Reading a nanobody interface on a PAS domain-containing protein

The nanobody covers a largely hydrophobic surface of its target, a PAS domain-containing protein from Rhizobiaceae. The site is built mostly from helices and loops, with charged and polar residues among the greasy ones. Every structure described here is computed, and every gain, loss or unchanged result is likewise an estimate rather than a measurement.

Target sequence: MSRSDEERRRLDALYGPALPAGGNGIQPHEMSVSPRSRQKLDQRSAVGLADYLAQLLDLSLSNLFPEIFHLLWIVDEDGDLWFSVQEVIDGSAATIGILPKAVQARPLNLQKLGHPTLIGDQRKLGRIGGELVFDPNDPEGSGRSFCLTNASGRYGLRPGQRMEHLQAVAGKFAENGLHFWLDFQTPRH

Starting nanobody: QVQLVESGGGLVQAGGSLRLSCAASESLSSFFAMGWFRQAPGPEREFVATIFDYGGPTYYRNSVKGRFTISRDNAKNTVYLQMNNMKPEDTAVYYCAAIVLYLGGFITLQAYWGQGTQVTVSS

The predicted pose of the binder on its target:
Amino acid sequence: MSRSDEERRRLDALYGPALPAGGNGIQPHEMSVSPRSRQKLDQRSAVGLADYLAQLLDLSLSNLFPEIFHLLWIVDEDGDLWFSVQEVIDGSAATIGILPKAVQARPLNLQKLGHPTLIGDQRKLGRIGGELVFDPNDPEGSGRSFCLTNASGRYGLRPGQRMEHLQAVAGKFAENGLHFWLDFQTPRH
Amino acid sequence: QVQLVESGGGLVQAGGSLRLSCAASESLSSFFAMGWFRQAPGPEREFVATIFDYGGPTYYRNSVKGRFTISRDNAKNTVYLQMNNMKPEDTAVYYCAAIVLYLGGFITLQAYWGQGTQVTVSS
Repeated sequence: MSRSDEERRRLDALYGPALPAGGNGIQPHEMSVSPRSRQKLDQRSAVGLADYLAQLLDLSLSNLFPEIFHLLWIVDEDGDLWFSVQEVIDGSAATIGILPKAVQARPLNLQKLGHPTLIGDQRKLGRIGGELVFDPNDPEGSGRSFCLTNASGRYGLRPGQRMEHLQAVAGKFAENGLHFWLDFQTPRH
Repeated sequence: QVQLVESGGGLVQAGGSLRLSCAASESLSSFFAMGWFRQAPGPEREFVATIFDYGGPTYYRNSVKGRFTISRDNAKNTVYLQMNNMKPEDTAVYYCAAIVLYLGGFITLQAYWGQGTQVTVSS
């Protein structure tokens, strides 16, 4: 067994297999436009993310955070984690703004740079994707204000996804000093 | 850099109306969100109202819903707070705030505050 096969099996066990986008598939703009905020999770980008999250908390905007904060993440075929805020375009090749979680893009004639835009190659294969949201109400009382979910129509909520896959993603954040509580979601029929 | 100037505060009788203005030194489209906060004698500044970019949704503290309206005039770079049916508990210093998200390398959030304008509601 080659080293590449061993690594693939290791990643399959941690995050699940790398599969094409599910759901409604990939929109044409998602093949050609990348978010300006797209970053690979590493020690350096984790500092920037931690600072951003801390500033969100400092705003003291009670009752508004669930409706404004929206971070997308995905684990790619190589096991790298990519993240961005929810950016939008107006048919242009570049971001024109950042959409609050509660605001819908379609009535505004805006297009979201969704989860597929976080994958750099044309196959758009992903292992697991989801969101980071503000929710201070961890049922286990951890005191953590941000919740990691597998809520992605294209790369989350898959029948083969399990809690341990999301726990492995949380472990990747924790290796970089970021600690979130988890809300694992299953597909609904 | 971003400067916010509040105006329109003053004394009003209970049941009366007052309109606050917040003039920004930049186009309102530069801001992710703008809002109003207030501080009465006591420990904390409390949220009053917020308006988001994109002609966007408005949000209100429950105690002011139906009485207060946040709006904006993009041509004047100004956000307004229309306060109707005012009550003595609305007495506070009112602050305008603007939130900017910078997309460069790292995501950076910056909040800008005005100096505040006093609103006093007599019984």

Numbering runs sequentially along each chain and follows no antibody scheme. All three binding loops take part at the start. F32 in CDR1 and F52 in CDR2 meet target I68 and P100, while CDR3 stretches from target R36 to the helix bearing Y52 and L59. Framework residues cover target L61 and L64. Each variant is made from the current lead, initially this design.

The first variant, L109V in CDR3, leaves predicted affinity about the same and is not kept. Valine loses target L59 but still reaches Y52, Q55 and L56, and the backbone hydrogen bond to Q55 survives. A smaller hydrophobic side chain seems adequate here.

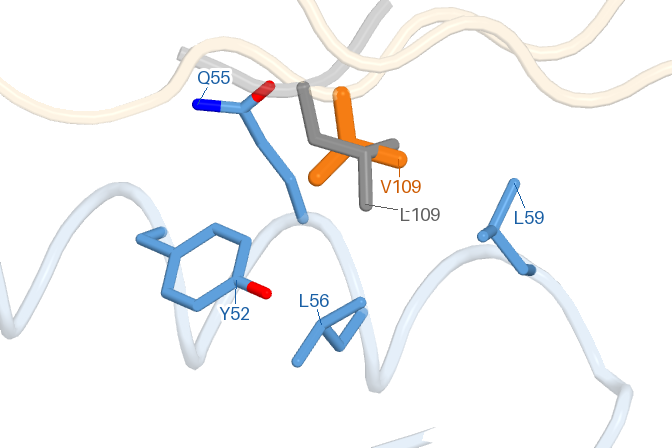
L109V beside target Y52, Q55, L56 and L59, with the old side chain gray, the new one orange and target residues blue. These views use one predicted model apiece and draw its polar contacts as dashes; the text counts only contacts that most of the models share.

F52I, in CDR2, brings a predicted gain and becomes the current lead. Isoleucine touches the same target residues as phenylalanine, I68 and P100, so its partners alone do not explain the difference. Its branched shape may fit this nonpolar patch better.

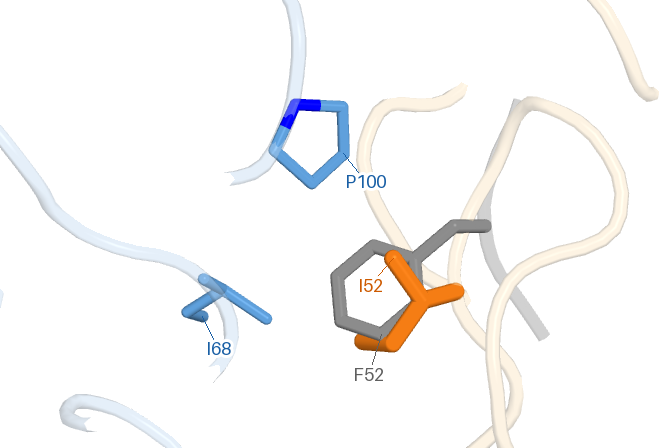
F52I with target I68 and P100.

With L103G in CDR3, predicted affinity falls sharply. Leucine rests against target R36, E87, T95 and I98, whereas glycine makes no lasting contact. Lost packing, perhaps along with a floppier loop, is the likely cost, and leucine stays.

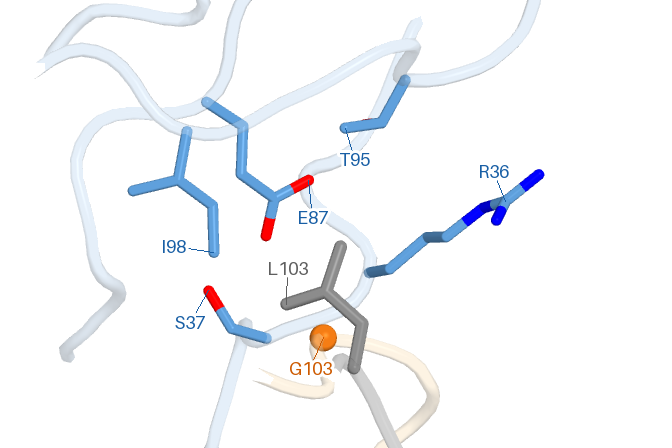
L103G with target R36, E87, T95 and I98.

Y54M/P57V/L101I scores above the current lead and replaces it. In CDR2, methionine keeps tyrosine's contacts with target P100, L108 and L110 and trades L99 for V88 and G97. Valine only grazes target V103, where proline had met A102. In CDR3, residue 101 stays against target I98. A flexible nonpolar chain may suit the surface around binder position 54, but the three mutations cannot be credited separately.

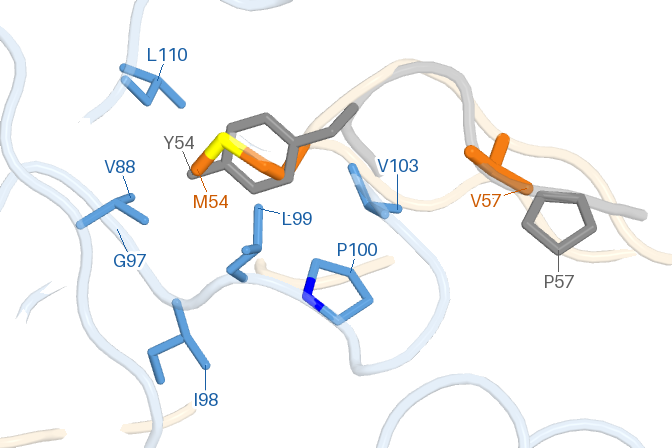
Y54M and P57V with target V88, G97, L99, P100, V103 and L110.

The modelled interaction gets weaker with F32L/T108D/A111R. Leucine in CDR1 holds on to target I68 but gives up I98 and P100. In CDR3, residue 108 remains marginal, and the new arginine lies against target L59 and forms a salt bridge with D58. That charge pair may be too little to repay the loss of the aromatic ring.

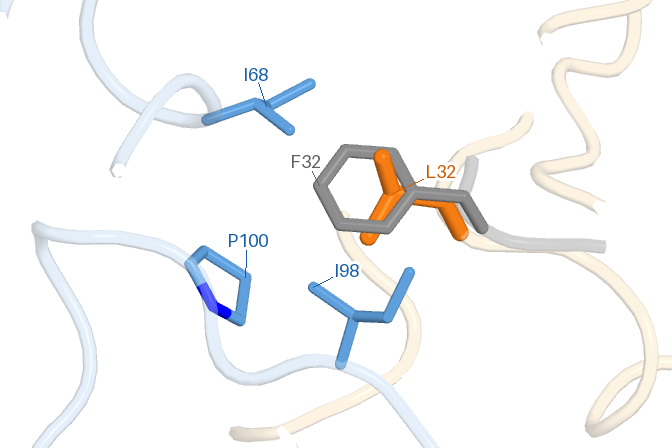
F32L with target I68, I98 and P100.

F32I/L103Y/F106Y gives a predicted loss. Isoleucine in CDR1 no longer reaches target I98. In CDR3, tyrosine 103 keeps leucine's partners and adds target T95, while tyrosine 106 keeps target R44 and S45 but loses G48. Removing the ring at binder position 32 is again a plausible cause, though either tyrosine could contribute.

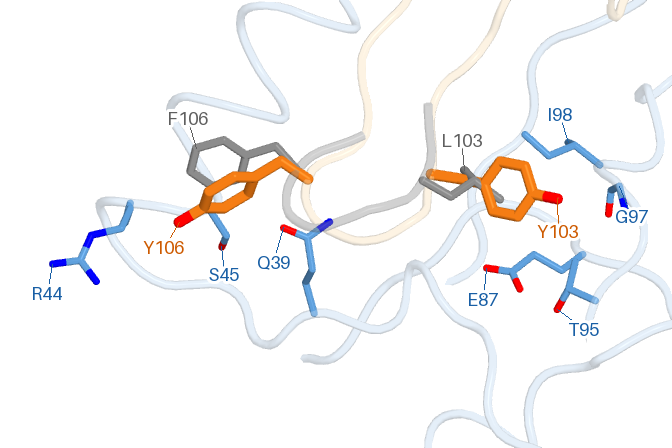
L103Y and F106Y with target R44, S45, E87, T95 and I98.

I52K/G55S/L109W, spanning CDR2 and CDR3, scores far below the current lead. The nanobody docks differently: lysine leaves target I68 and P100 for A102, tryptophan abandons the target's Y52 helix for N63 and I68, and serine finds no stable partner. A charge on one hydrophobic patch and a very bulky ring on another probably disfavor the original arrangement.

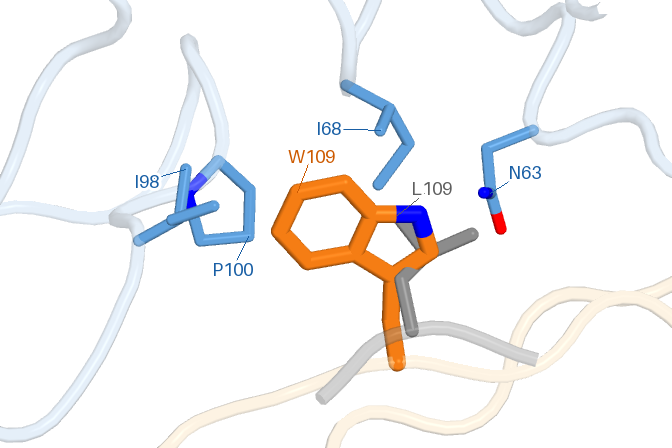
L109W with target N63, I68, I98 and P100, the old binder laid onto the new pose.

For Y59T/I99R/L103Q, the predicted loss is large. In the current lead, Y59 of CDR2 covers target L64 and E67, while I99 and L103 of CDR3 touch target L59 and I98, respectively. The variant cannot be placed reliably, so its contacts are unknown. Exchanging three packing side chains for smaller or more polar ones may remove too much nonpolar surface.

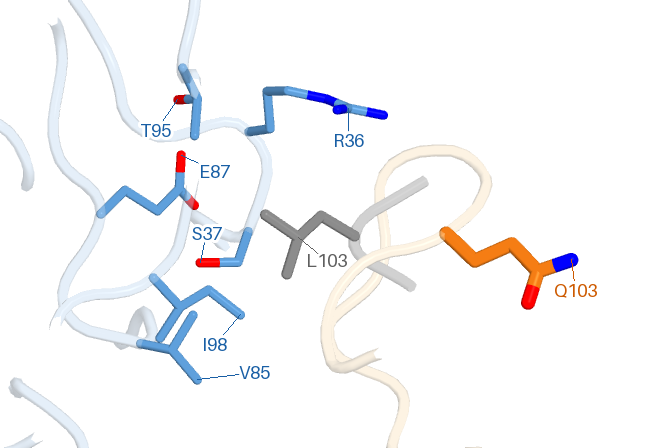
L103Q with target R36, E87, T95 and I98, the variant laid onto the earlier design's pose.

F32Y/V57T/G105R scores level with the current lead and is set aside. Tyrosine keeps only target I98 of phenylalanine's three partners, and threonine skims V103 as valine did. Arginine in CDR3 loses glycine's backbone hydrogen bond to target Q39 and sits near the like-charged R44. These changes look unfavorable, so the contacts do not explain the neutral result.

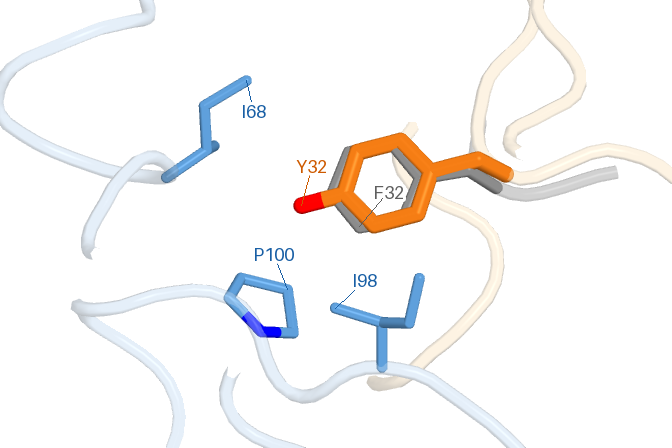
F32Y with target I68, I98 and P100.

L109K makes the modelled interaction much weaker. Lysine hydrogen-bonds to target Q55 and touches F65, but leucine's packing against Y52, L56 and L59 disappears. Since valine was tolerated at this CDR3 position, the helix face appears to need a nonpolar partner more than one of an exact size.

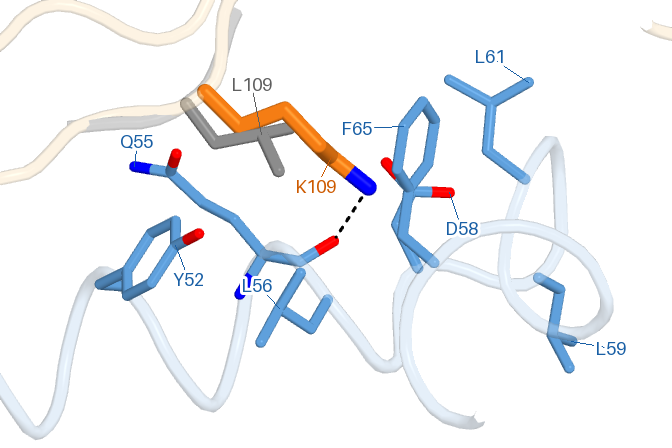
L109K with target Y52, Q55, L56, L59 and F65.

Predicted affinity holds steady with M54I/F106Q/L109F, and the current lead stands. Isoleucine retains target G97, P100 and L110, while glutamine retains only G48. Phenylalanine covers the same four helix residues as leucine, consistent with a hydrophobic preference at binder position 109. A neutral total can, however, hide effects that cancel.

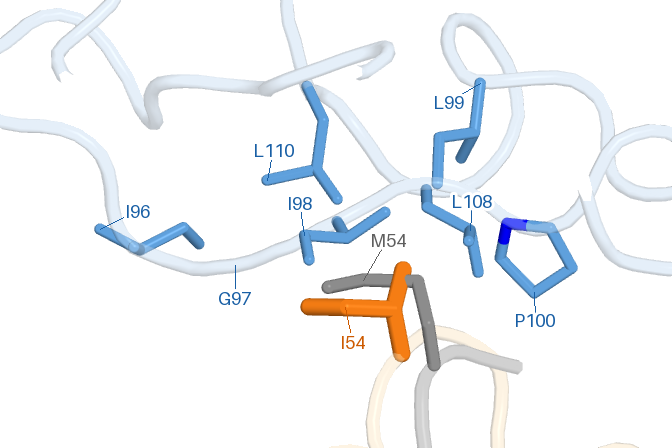
M54I with target G97, P100, L108 and L110.

T50R/I99V/I101F scores below the current lead. The framework arginine, where threonine simply touched target L64, adds a salt bridge to E67 and hydrogen bonds to the backbone of N63 and L64. In CDR3, valine moves from target L59 to L61, L64 and F65, and phenylalanine adds Y52. Meanwhile, binder F47 and Y59 both lose target L64. The new polar bonds may not cover the cost of displaced packing and of stripping water from arginine.

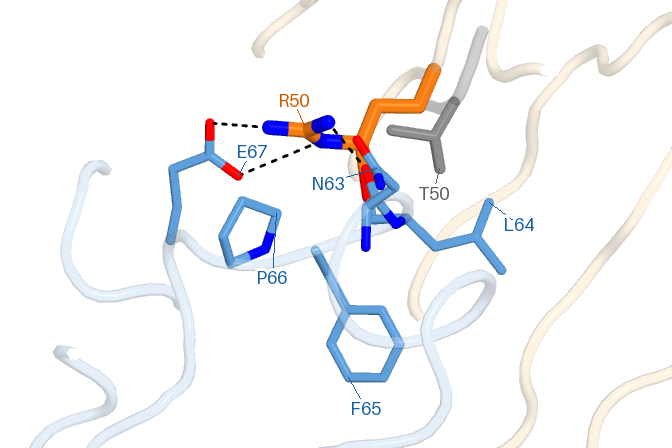
T50R with target N63, L64, P66 and E67.

After I101S in CDR3, predicted affinity falls. Isoleucine lies against target I98, which the short, polar serine hardly reaches. This suggests that the hydrophobic contact is worth keeping.

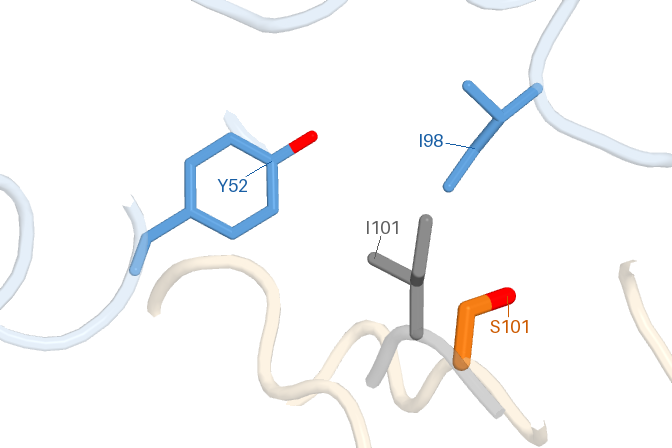
I101S with target Y52 and I98.

F106G, also in CDR3, produces no clear predicted change and is not adopted. The ring's contacts with target R44, S45 and G48 vanish, as does the hydrogen bond from binder G105 to target Q39. Packing against this polar stretch apparently contributes little, unlike the packing at binder position 103.

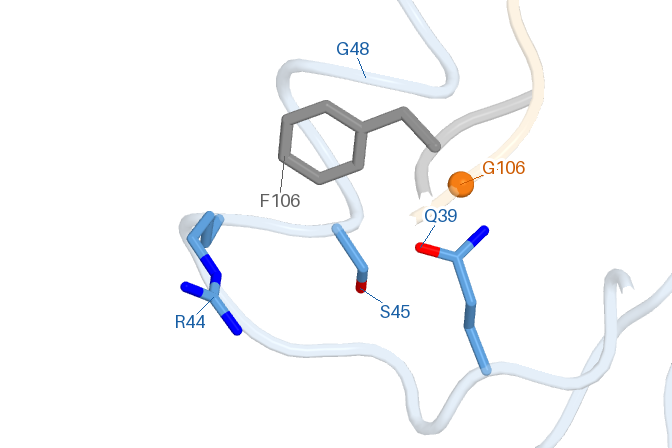
F106G with target Q39, R44, S45 and G48.

With M54I alone, predicted affinity rises, and the variant becomes the current lead. Isoleucine gives up target V88 and L108, gains L99, and keeps G97, P100 and L110. A stiffer, branched side chain may sit better on this target loop. The earlier neutral result with M54I suggests that F106Q, L109F or the pair offset its benefit.

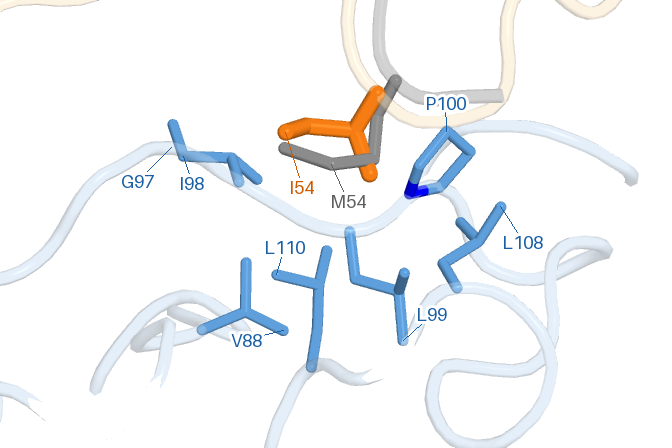
M54I with target V88, G97, L99, P100, L108 and L110.

G104D in CDR3 scores about the same as the current lead and is not carried forward. Aspartate forms a salt bridge with target R36, where glycine had no regular partner. Competition from water may leave that pair with little net value.

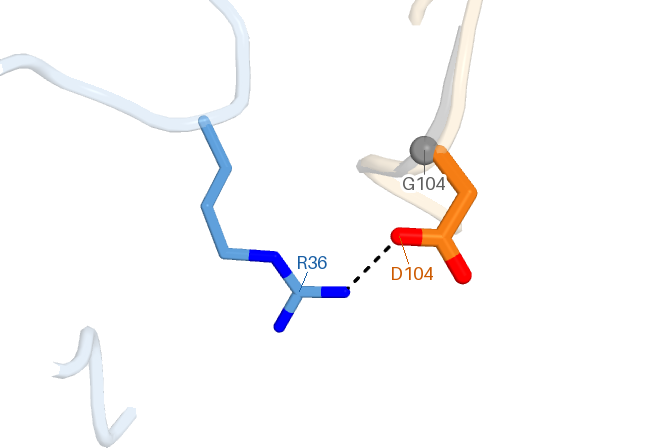
G104D with target R36.

The best design overall carries F52I/Y54I/P57V/L101I relative to the start. Its predicted affinity is far higher than that of the starting nanobody, and its interface is modelled with confidence.

Final nanobody: QVQLVESGGGLVQAGGSLRLSCAASESLSSFFAMGWFRQAPGPEREFVATIIDIGGVTYYRNSVKGRFTISRDNAKNTVYLQMNNMKPEDTAVYYCAAIVIYLGGFITLQAYWGQGTQVTVSS

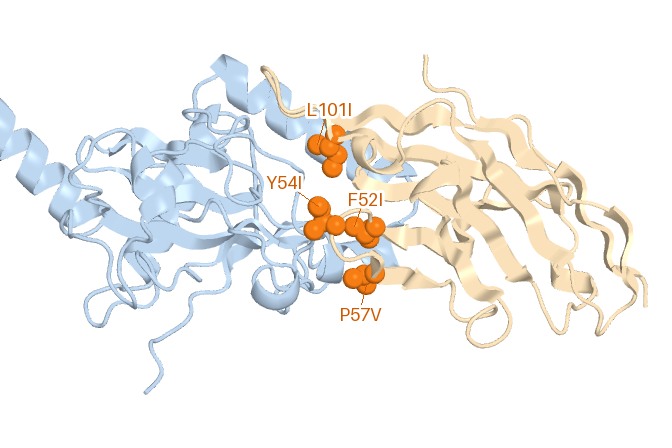
The whole final complex, with the target pale blue, the binder pale orange and side chains that differ from the start as orange spheres.

The predictions favor a binder that meets this target with well-fitted hydrophobic side chains. In CDR2, they prefer isoleucine at positions 52 and 54, against target I68 and the loop around P100. In CDR3, they favor an aliphatic residue at 101 and leucine at 103, both on target I98, and a nonpolar residue at 109 facing target Y52 and L56. An aromatic ring at binder position 32 and the native Y59 and I99 also look worth keeping, although that evidence comes only from combined mutations.

Binder positions 104 and 106 appear more forgiving. The changes to avoid, by these predictions, are charges on the hydrophobic patches and cutting binder residues 101 or 103 down to very small ones. No variant that adds a salt bridge brings a predicted gain, so nonpolar fit appears to matter more here than added charge pairs.